The target was a bacterial mobilisation domain-containing protein from Lactobacillales.

Target sequence: MLFDLNQTRQIHYRLSELEYQKLATSANQIGLSTSAYAKKLALRSKLVEPKFNHDDAVQLNLALARIGNNLNQLAKRANADNPTALADINALRSEVNQLWQQLR

Starting minibinder sequence: SIEEARAQRKAARAKLKVVLRKLKKLRKKMEEEGGEESEEIVEILEEIIKLVERAIEILDRIDEEEAEAEAAEAAAQ

Here is the predicted structure of the unmutated complex.
Amino acid sequence: MLFDLNQTRQIHYRLSELEYQKLATSANQIGLSTSAYAKKLALRSKLVEPKFNHDDAVQLNLALARIGNNLNQLAKRANADNPTALADINALRSEVNQLWQQLR
Amino acid sequence: SIEEARAQRKAARAKLKVVLRKLKKLRKKMEEEGGEESEEIVEILEEIIKLVERAIEILDRIDEEEAEAEAAEAAAQ
Repeated sequence: MLFDLNQTRQIHYRLSELEYQKLATSANQIGLSTSAYAKKLALRSKLVEPKFNHDDAVQLNLALARIGNNLNQLAKRANADNPTALADINALRSEVNQLWQQLR
Repeated sequence: SIEEARAQRKAARAKLKVVLRKLKKLRKKMEEEGGEESEEIVEILEEIIKLVERAIEILDRIDEEEAEAEAAEAAAQ
């Protein structure tokens, strides 16, 4: 097996104590040093996916979609049961839909 | 651009806060009417209010993450 013996480049970054402990704990669970674990993750190893790699844009879109669905459900219920509230609900649906279009 | 994205998030936060105020006002109106049908509407409104609050929190977190990344980049220079 051939491997690259010339490891001449370094990167440096700072972590808070909480960030460091989280990384060190994860590395220890799989038997790696903190540095080795971070290197494997950075090189896109298929060994472990980060648990906390959330896409905030995805989470925002999911929250907005749920708001829209619940407003649609509310409008259907108000249409059957409370038509005086329906105008307010439809105005809210329009504002959320406009927000959705602006964030896309 | 980064500036455009920040402006869009600021505008979205402001709109979500307006939506939140309107939802809370509607909830209070439905609570005052009372009855089984109004109570069901209030329950759905409370769920929507929680989701809007979560969306605002996500926007705040995105801004915090950008500020932390900018500070880290500046410290590395």

All structures were modelled, and every effect on binding is a prediction drawn from them rather than a measurement.

## Mutant 1

K22→H replaced a lysine in binder helix 1 that lay against target L92 and formed a salt bridge with E95. For binding to the target, the mutation was predicted to be detrimental, and the starting sequence remained the working design. The mutant could not be placed reliably. Histidine, shorter and mostly uncharged, probably could not sustain the salt bridge.

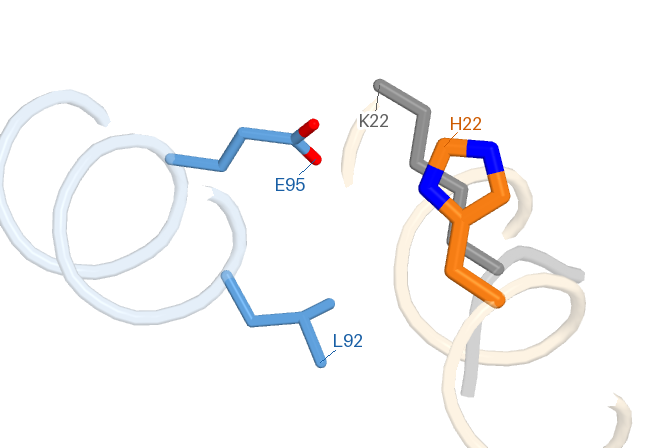
K22→H, with the old side chain in gray, the new one in orange and target L92 and E95 in blue. In every panel, a dashed line is a polar contact in that particular model; the text goes by what most predictions agree on, which may be fewer bonds.

## Mutant 2

E40→Q + E47→S + I48→Y altered binder helix 2. E40 had paired with target R77 near D81, E47 had grazed target N70, and I48 had rested on target N70 and L71. Computed scoring placed the mutant below the working design, and it was discarded. Its binding geometry was uncertain. The bulky tyrosine may have crowded the interface, but its effect was not isolated.

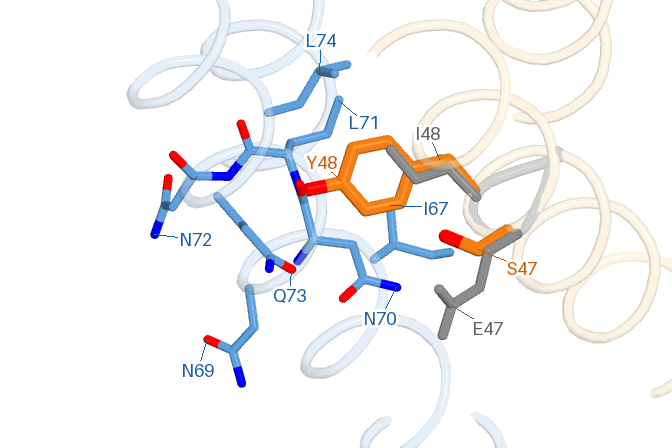
I48→Y and E47→S, superimposed on the earlier pose, near target I67, N70, L71 and L74.

## Mutant 3

I44→D put an acid in place of a binder isoleucine that touched target L74. Predicted binding went up sharply, and the mutant became the working design. D44 still touched L74 and added a salt bridge to target R77, while binder S38 gained a hydrogen bond to target N82. Pairing with the arginine without surrendering the leucine contact plausibly explained the gain.

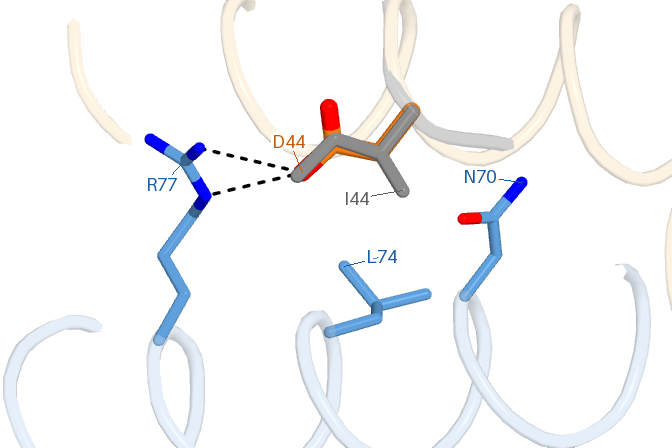
I44→D beside target N70, L74 and R77.

## Mutant 4

L16→N + K22→R + E37→Y changed binder residues that contacted target L99, L92 and E95, and D81, respectively. The combination was predicted to be strongly detrimental to binding and was dropped. No dependable model of the complex emerged. Arginine preserved the charge at position 22, so placing polar asparagine against L99 was a plausible cause, although any of the mutations could have contributed.

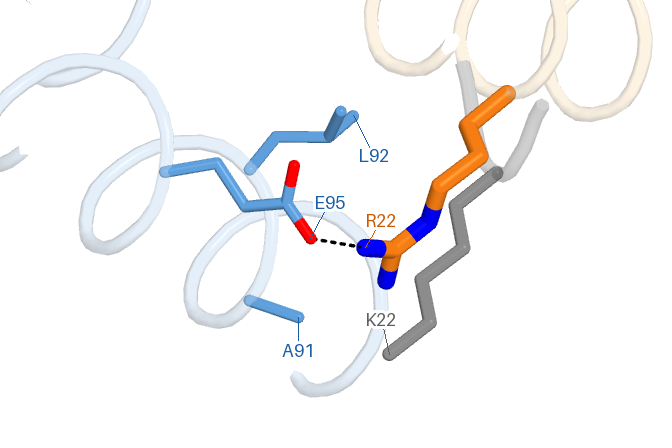
K22→R beside target A91, L92 and E95.

## Mutant 5

I41→M exchanged a branched binder residue lying against target L74 and N82 for a longer, flexible one. Scoring of the modelled complex put it above the working design, and it was carried forward with D44. M41 kept both contacts and also reached target R77, suggesting that methionine could settle along the nonpolar stem of the arginine.

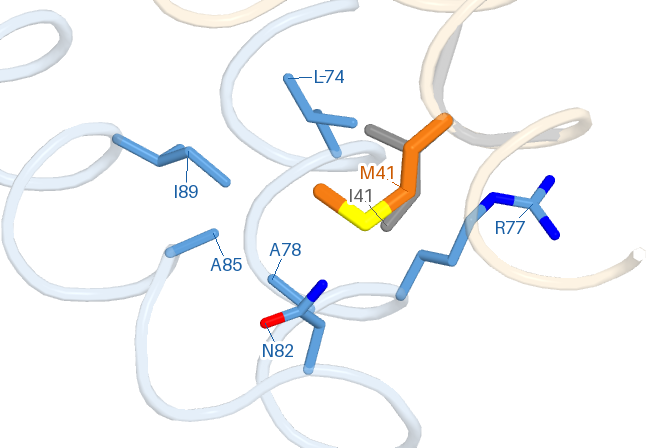
I41→M, with the old binder superimposed on the new pose, near target L74, R77 and N82.

## Mutant 6

V52→K introduced a charge where the binder's valine had rested on target I67. Expected binding went down steeply, so V52 was retained. The mutant's position on the target was unresolved. A lysine facing this hydrophobic residue would probably have had to shed water with no acidic partner to compensate.

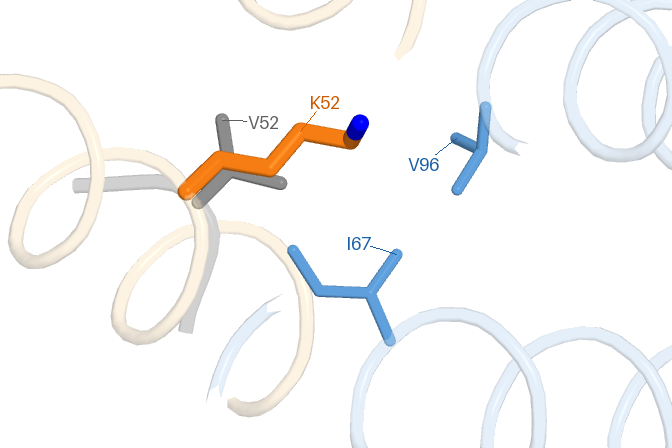
V52→K beside target I67 and V96.

## Mutant 7

A12→M + D44→E + I58→W enlarged three binder residues. A12 had touched target L103, D44 target L74 and R77, and I58 target D56, Q59 and L60. For predicted binding, the set was detrimental, and it was not kept. M12 additionally reached target L60 and L99, E44 preserved the salt bridge, and W58 kept the isoleucine's partners, but binder L59 lost target L60. The added bulk may have displaced existing packing, with no single mutation clearly responsible.

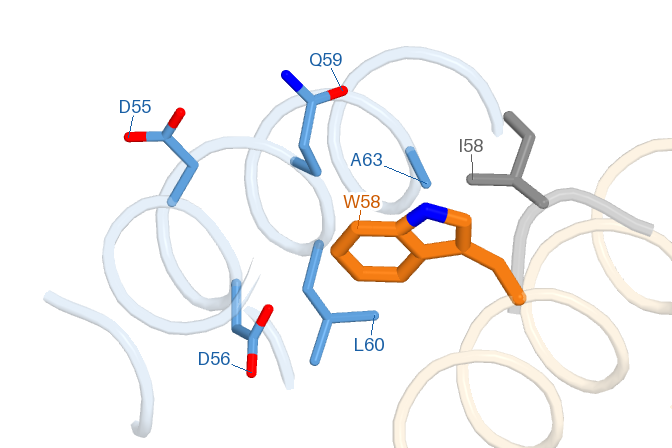
I58→W beside target D56, Q59 and L60.

## Mutant 8

L51→Q placed an amide where the binder's leucine met target R66 and I67. The prediction put it about level with the working design, which kept L51. Q51 held both contacts and formed a hydrogen bond to target N70. That bond may have merely offset the loss of hydrophobic character.

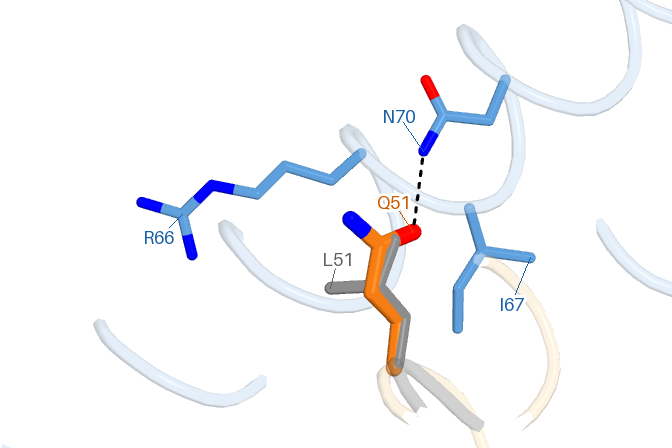
L51→Q beside target R66, I67 and N70.

## Mutant 9

V19→I + D44→I + A55→I involved both binder helices. V19 had contacted target E95 and V96, D44 had touched target L74 and paired with R77, and A55 had scarcely reached target L60, A63 and I67. Computed binding went up, and all three mutations joined M41 in the working design.

I19 kept the valine's partners, I44 traded the salt bridge for packing against target N70, L74 and R77, and I55 fitted against target L60, A63 and L64. Among other shifts, binder K15 gained a hydrogen bond to target Q102 and binder I48 reached target I67, while binder A12 lost target L103. Filling space at position 55 was a plausible source of the gain, but was not tested alone. Nor did the result show that undoing the previously favorable D44 helped in itself.

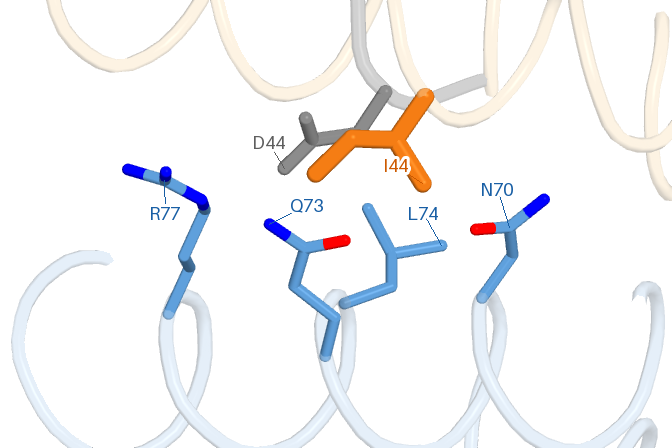
D44→I beside target N70, Q73, L74 and R77.

## Mutant 10

I62→M altered a binder residue seated against target F52 and D56. For binding, the mutation was modelled as detrimental, and I62 stayed. M62 had the same partners and binder A12 regained target L103, but binder L59 lost target F52 and binder I19 lost target V96. The branched isoleucine may have seated the helices better than flexible methionine did.

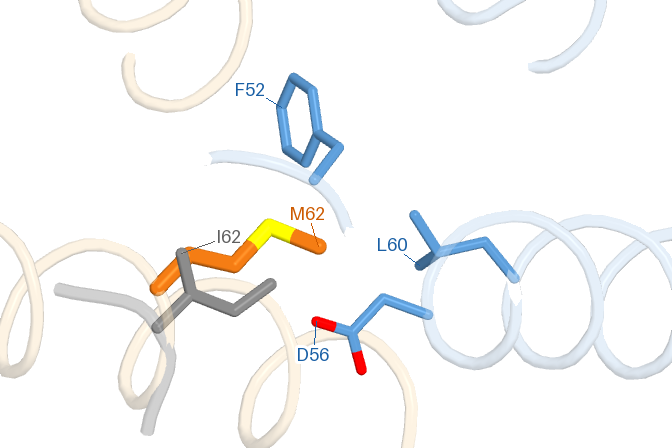
I62→M beside target F52, D56 and L60.

## Mutant 11

I58→V shortened a binder side chain that lay on target Q59 and L60. Computed scoring left it roughly even with the working design, and it was not adopted. V58 held both contacts, while binder A12 and K15 gained packing against target L103 and Q102, respectively. The extra carbon of isoleucine appeared dispensable.

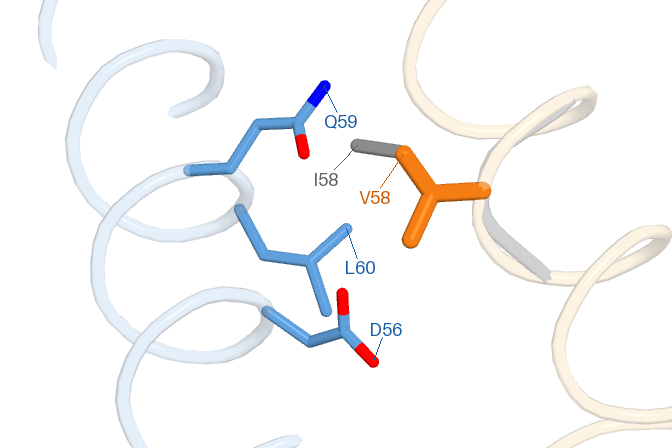
I58→V beside target D56, Q59 and L60.

## Mutant 12

E37→N removed a negative binder charge that sat against the likewise negative target D81. Predicted binding stayed about the same, and E37 was kept. N37 still touched D81 without the charge conflict, suggesting that the repulsion had cost little, perhaps because water screened it.

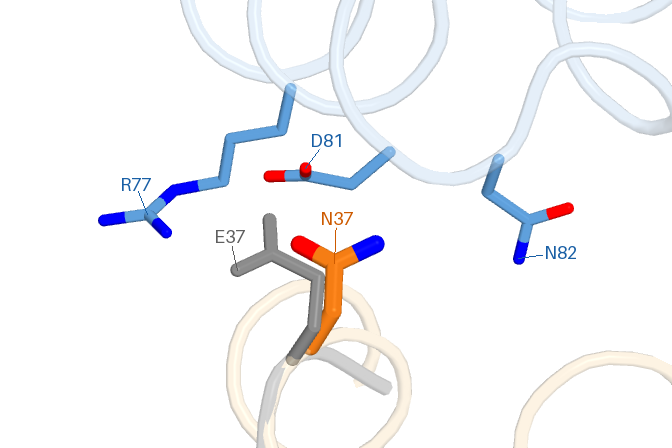
E37→N beside target R77, D81 and N82.

## Mutant 13

K15→N + I48→Y + R61→Y affected three kinds of binder contact. K15 had hydrogen-bonded to target Q102, I48 had nestled against target I67, N70 and L71, and R61 had formed a salt bridge with target D56. The expected effect on binding was severely detrimental, and the set was rejected. The complex was too uncertain for contacts to be assigned. Both mutants containing Y48 had fared poorly, consistent with crowding, although the loss of polar partners could equally have mattered here.

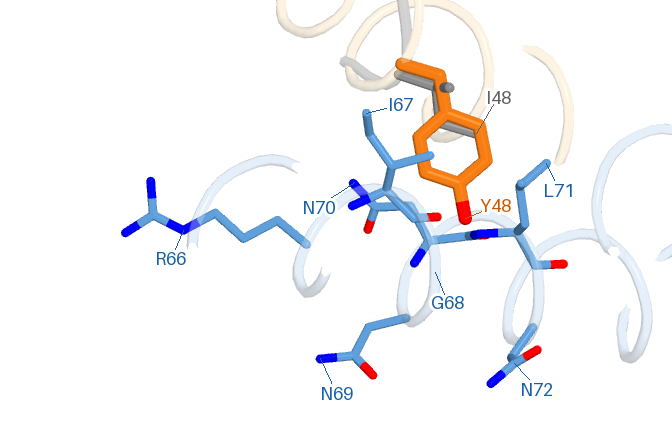
I48→Y, superimposed on the earlier pose, near target I67, N70 and L71.

## Mutant 14

E40→R reversed the charge of a binder glutamate that formed a salt bridge with target R77. Scoring of the model placed it about level with the working design, which was left unchanged. R40 still lay against R77, now with like charges adjacent. The contacts did not explain this tolerance, which suggested that the original bridge had contributed little.

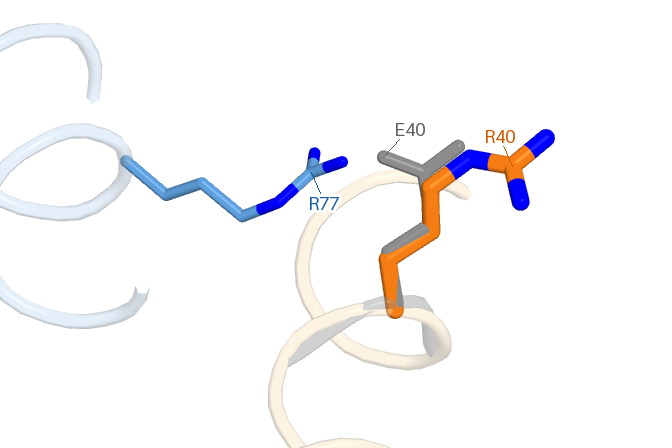
E40→R beside target R77.

## Mutant 15

I19→R + E37→I + A69→I changed widely spaced binder positions. I19 had contacted target E95 and V96, E37 had adjoined target D81, and A69 had lacked a consistent partner. Modelled binding fell sharply, and none of the mutations was kept. No trustworthy arrangement on the target was found. Forcing a long, charged arginine against V96 seemed the likeliest cause, though it was not tested separately.

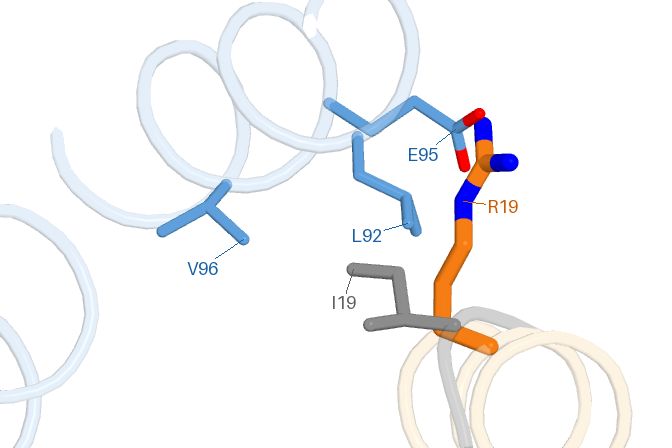
I19→R, superimposed on the earlier pose, near target L92, E95 and V96.

## Mutant 16

L23→K substituted lysine for a binder leucine in contact with target L92. For binding to the target, it was predicted to be highly detrimental, and L23 remained. K23 still reached L92, but binder I19 lost target V96, binder M41 replaced M30 against target N82, and binder A12 regained target L103. As at position 52, a charge in hydrophobic surroundings was probably costly, even though the direct contact survived here.

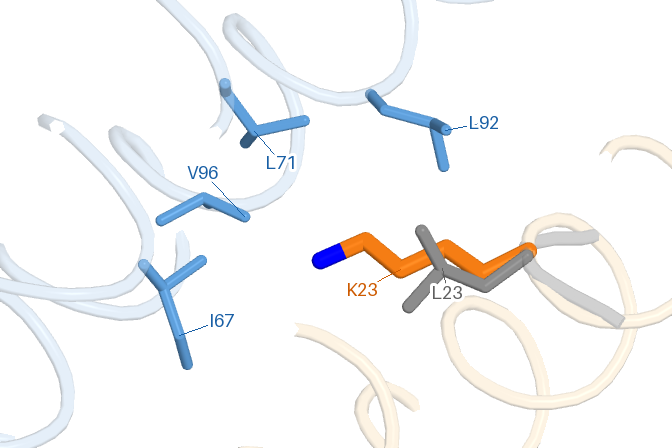
L23→K among target I67, L71, L92 and V96.

## Mutant 17

Q8→T changed a residue early in binder helix 1 that only brushed target K51. The calculation ranked it alongside the working design, and Q8 was retained. T8 settled against K51, while binder R9 and A12 picked up target F52 and L103, respectively. These peripheral contacts apparently added little.

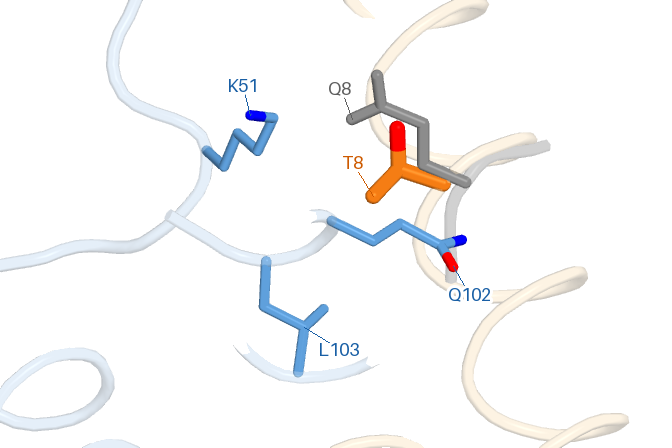
Q8→T beside target K51, Q102 and L103.

## Mutant 18

V18→K + E37→P + A76→L replaced binder residues that, respectively, skimmed target E95, adjoined target D81 and had no lasting target contact. Predicted binding hardly moved, and the working design stood. P37 touched D81 without charge repulsion, and neither K18 nor L76 engaged the target consistently. Proline was probably tolerated because position 37 lay near the start of helix 2, where it disrupts little backbone hydrogen bonding.

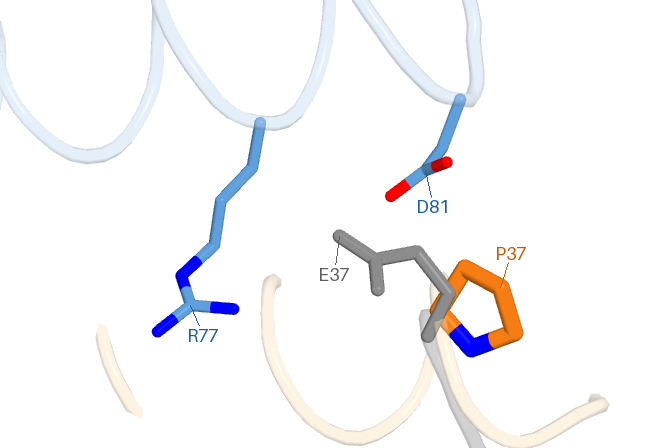
E37→P beside target R77 and D81.

## Resulting design

The best design overall was mutant 9, whose predicted binding was far better than that of the starting sequence and whose interface was modelled with confidence. It differed from the start by V19→I + I41→M + A55→I, position 44 having returned to isoleucine.

Final sequence: SIEEARAQRKAARAKLKVILRKLKKLRKKMEEEGGEESEEMVEILEEIIKLVERIIEILDRIDEEEAEAEAAEAAAQ

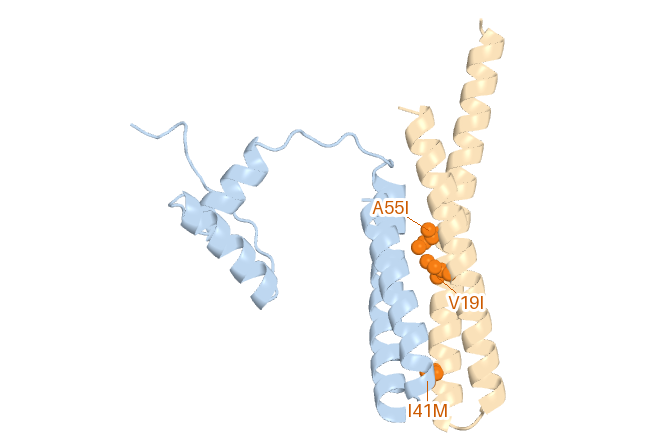
The final complex, with the target in pale blue, the binder in pale orange and side chains differing from the start as orange spheres.

The predictions favored a continuous aliphatic face across both binder helices. On helix 1, L16, I19, L23 and L26 covered target L99, V96, L92 and I89. On helix 2, M41 lay against target L74 and R77, I48 against I67 and L71, I55 against L60, A63 and L64, and I62 against F52. Methionine was preferred to isoleucine at binder position 41, and the reverse at 62. Among polar binder residues, K22 was favored over histidine opposite target E95. Binder position 44 could engage target L74 and R77 with either aspartate, strongly favored as a single mutation, or isoleucine, which prevailed in company with I19 and I55.

The predictions argued most clearly against lysine at the hydrophobic binder positions 23 and 52. Combined mutations also cast suspicion on asparagine at 16, arginine at 19 and large aromatics at 48 and 58. The substitutions at binder positions 8, 37, 40 and 51 made little difference when tried alone, so the models favored preserving close nonpolar packing over adding peripheral contacts or tuning charges at the rim.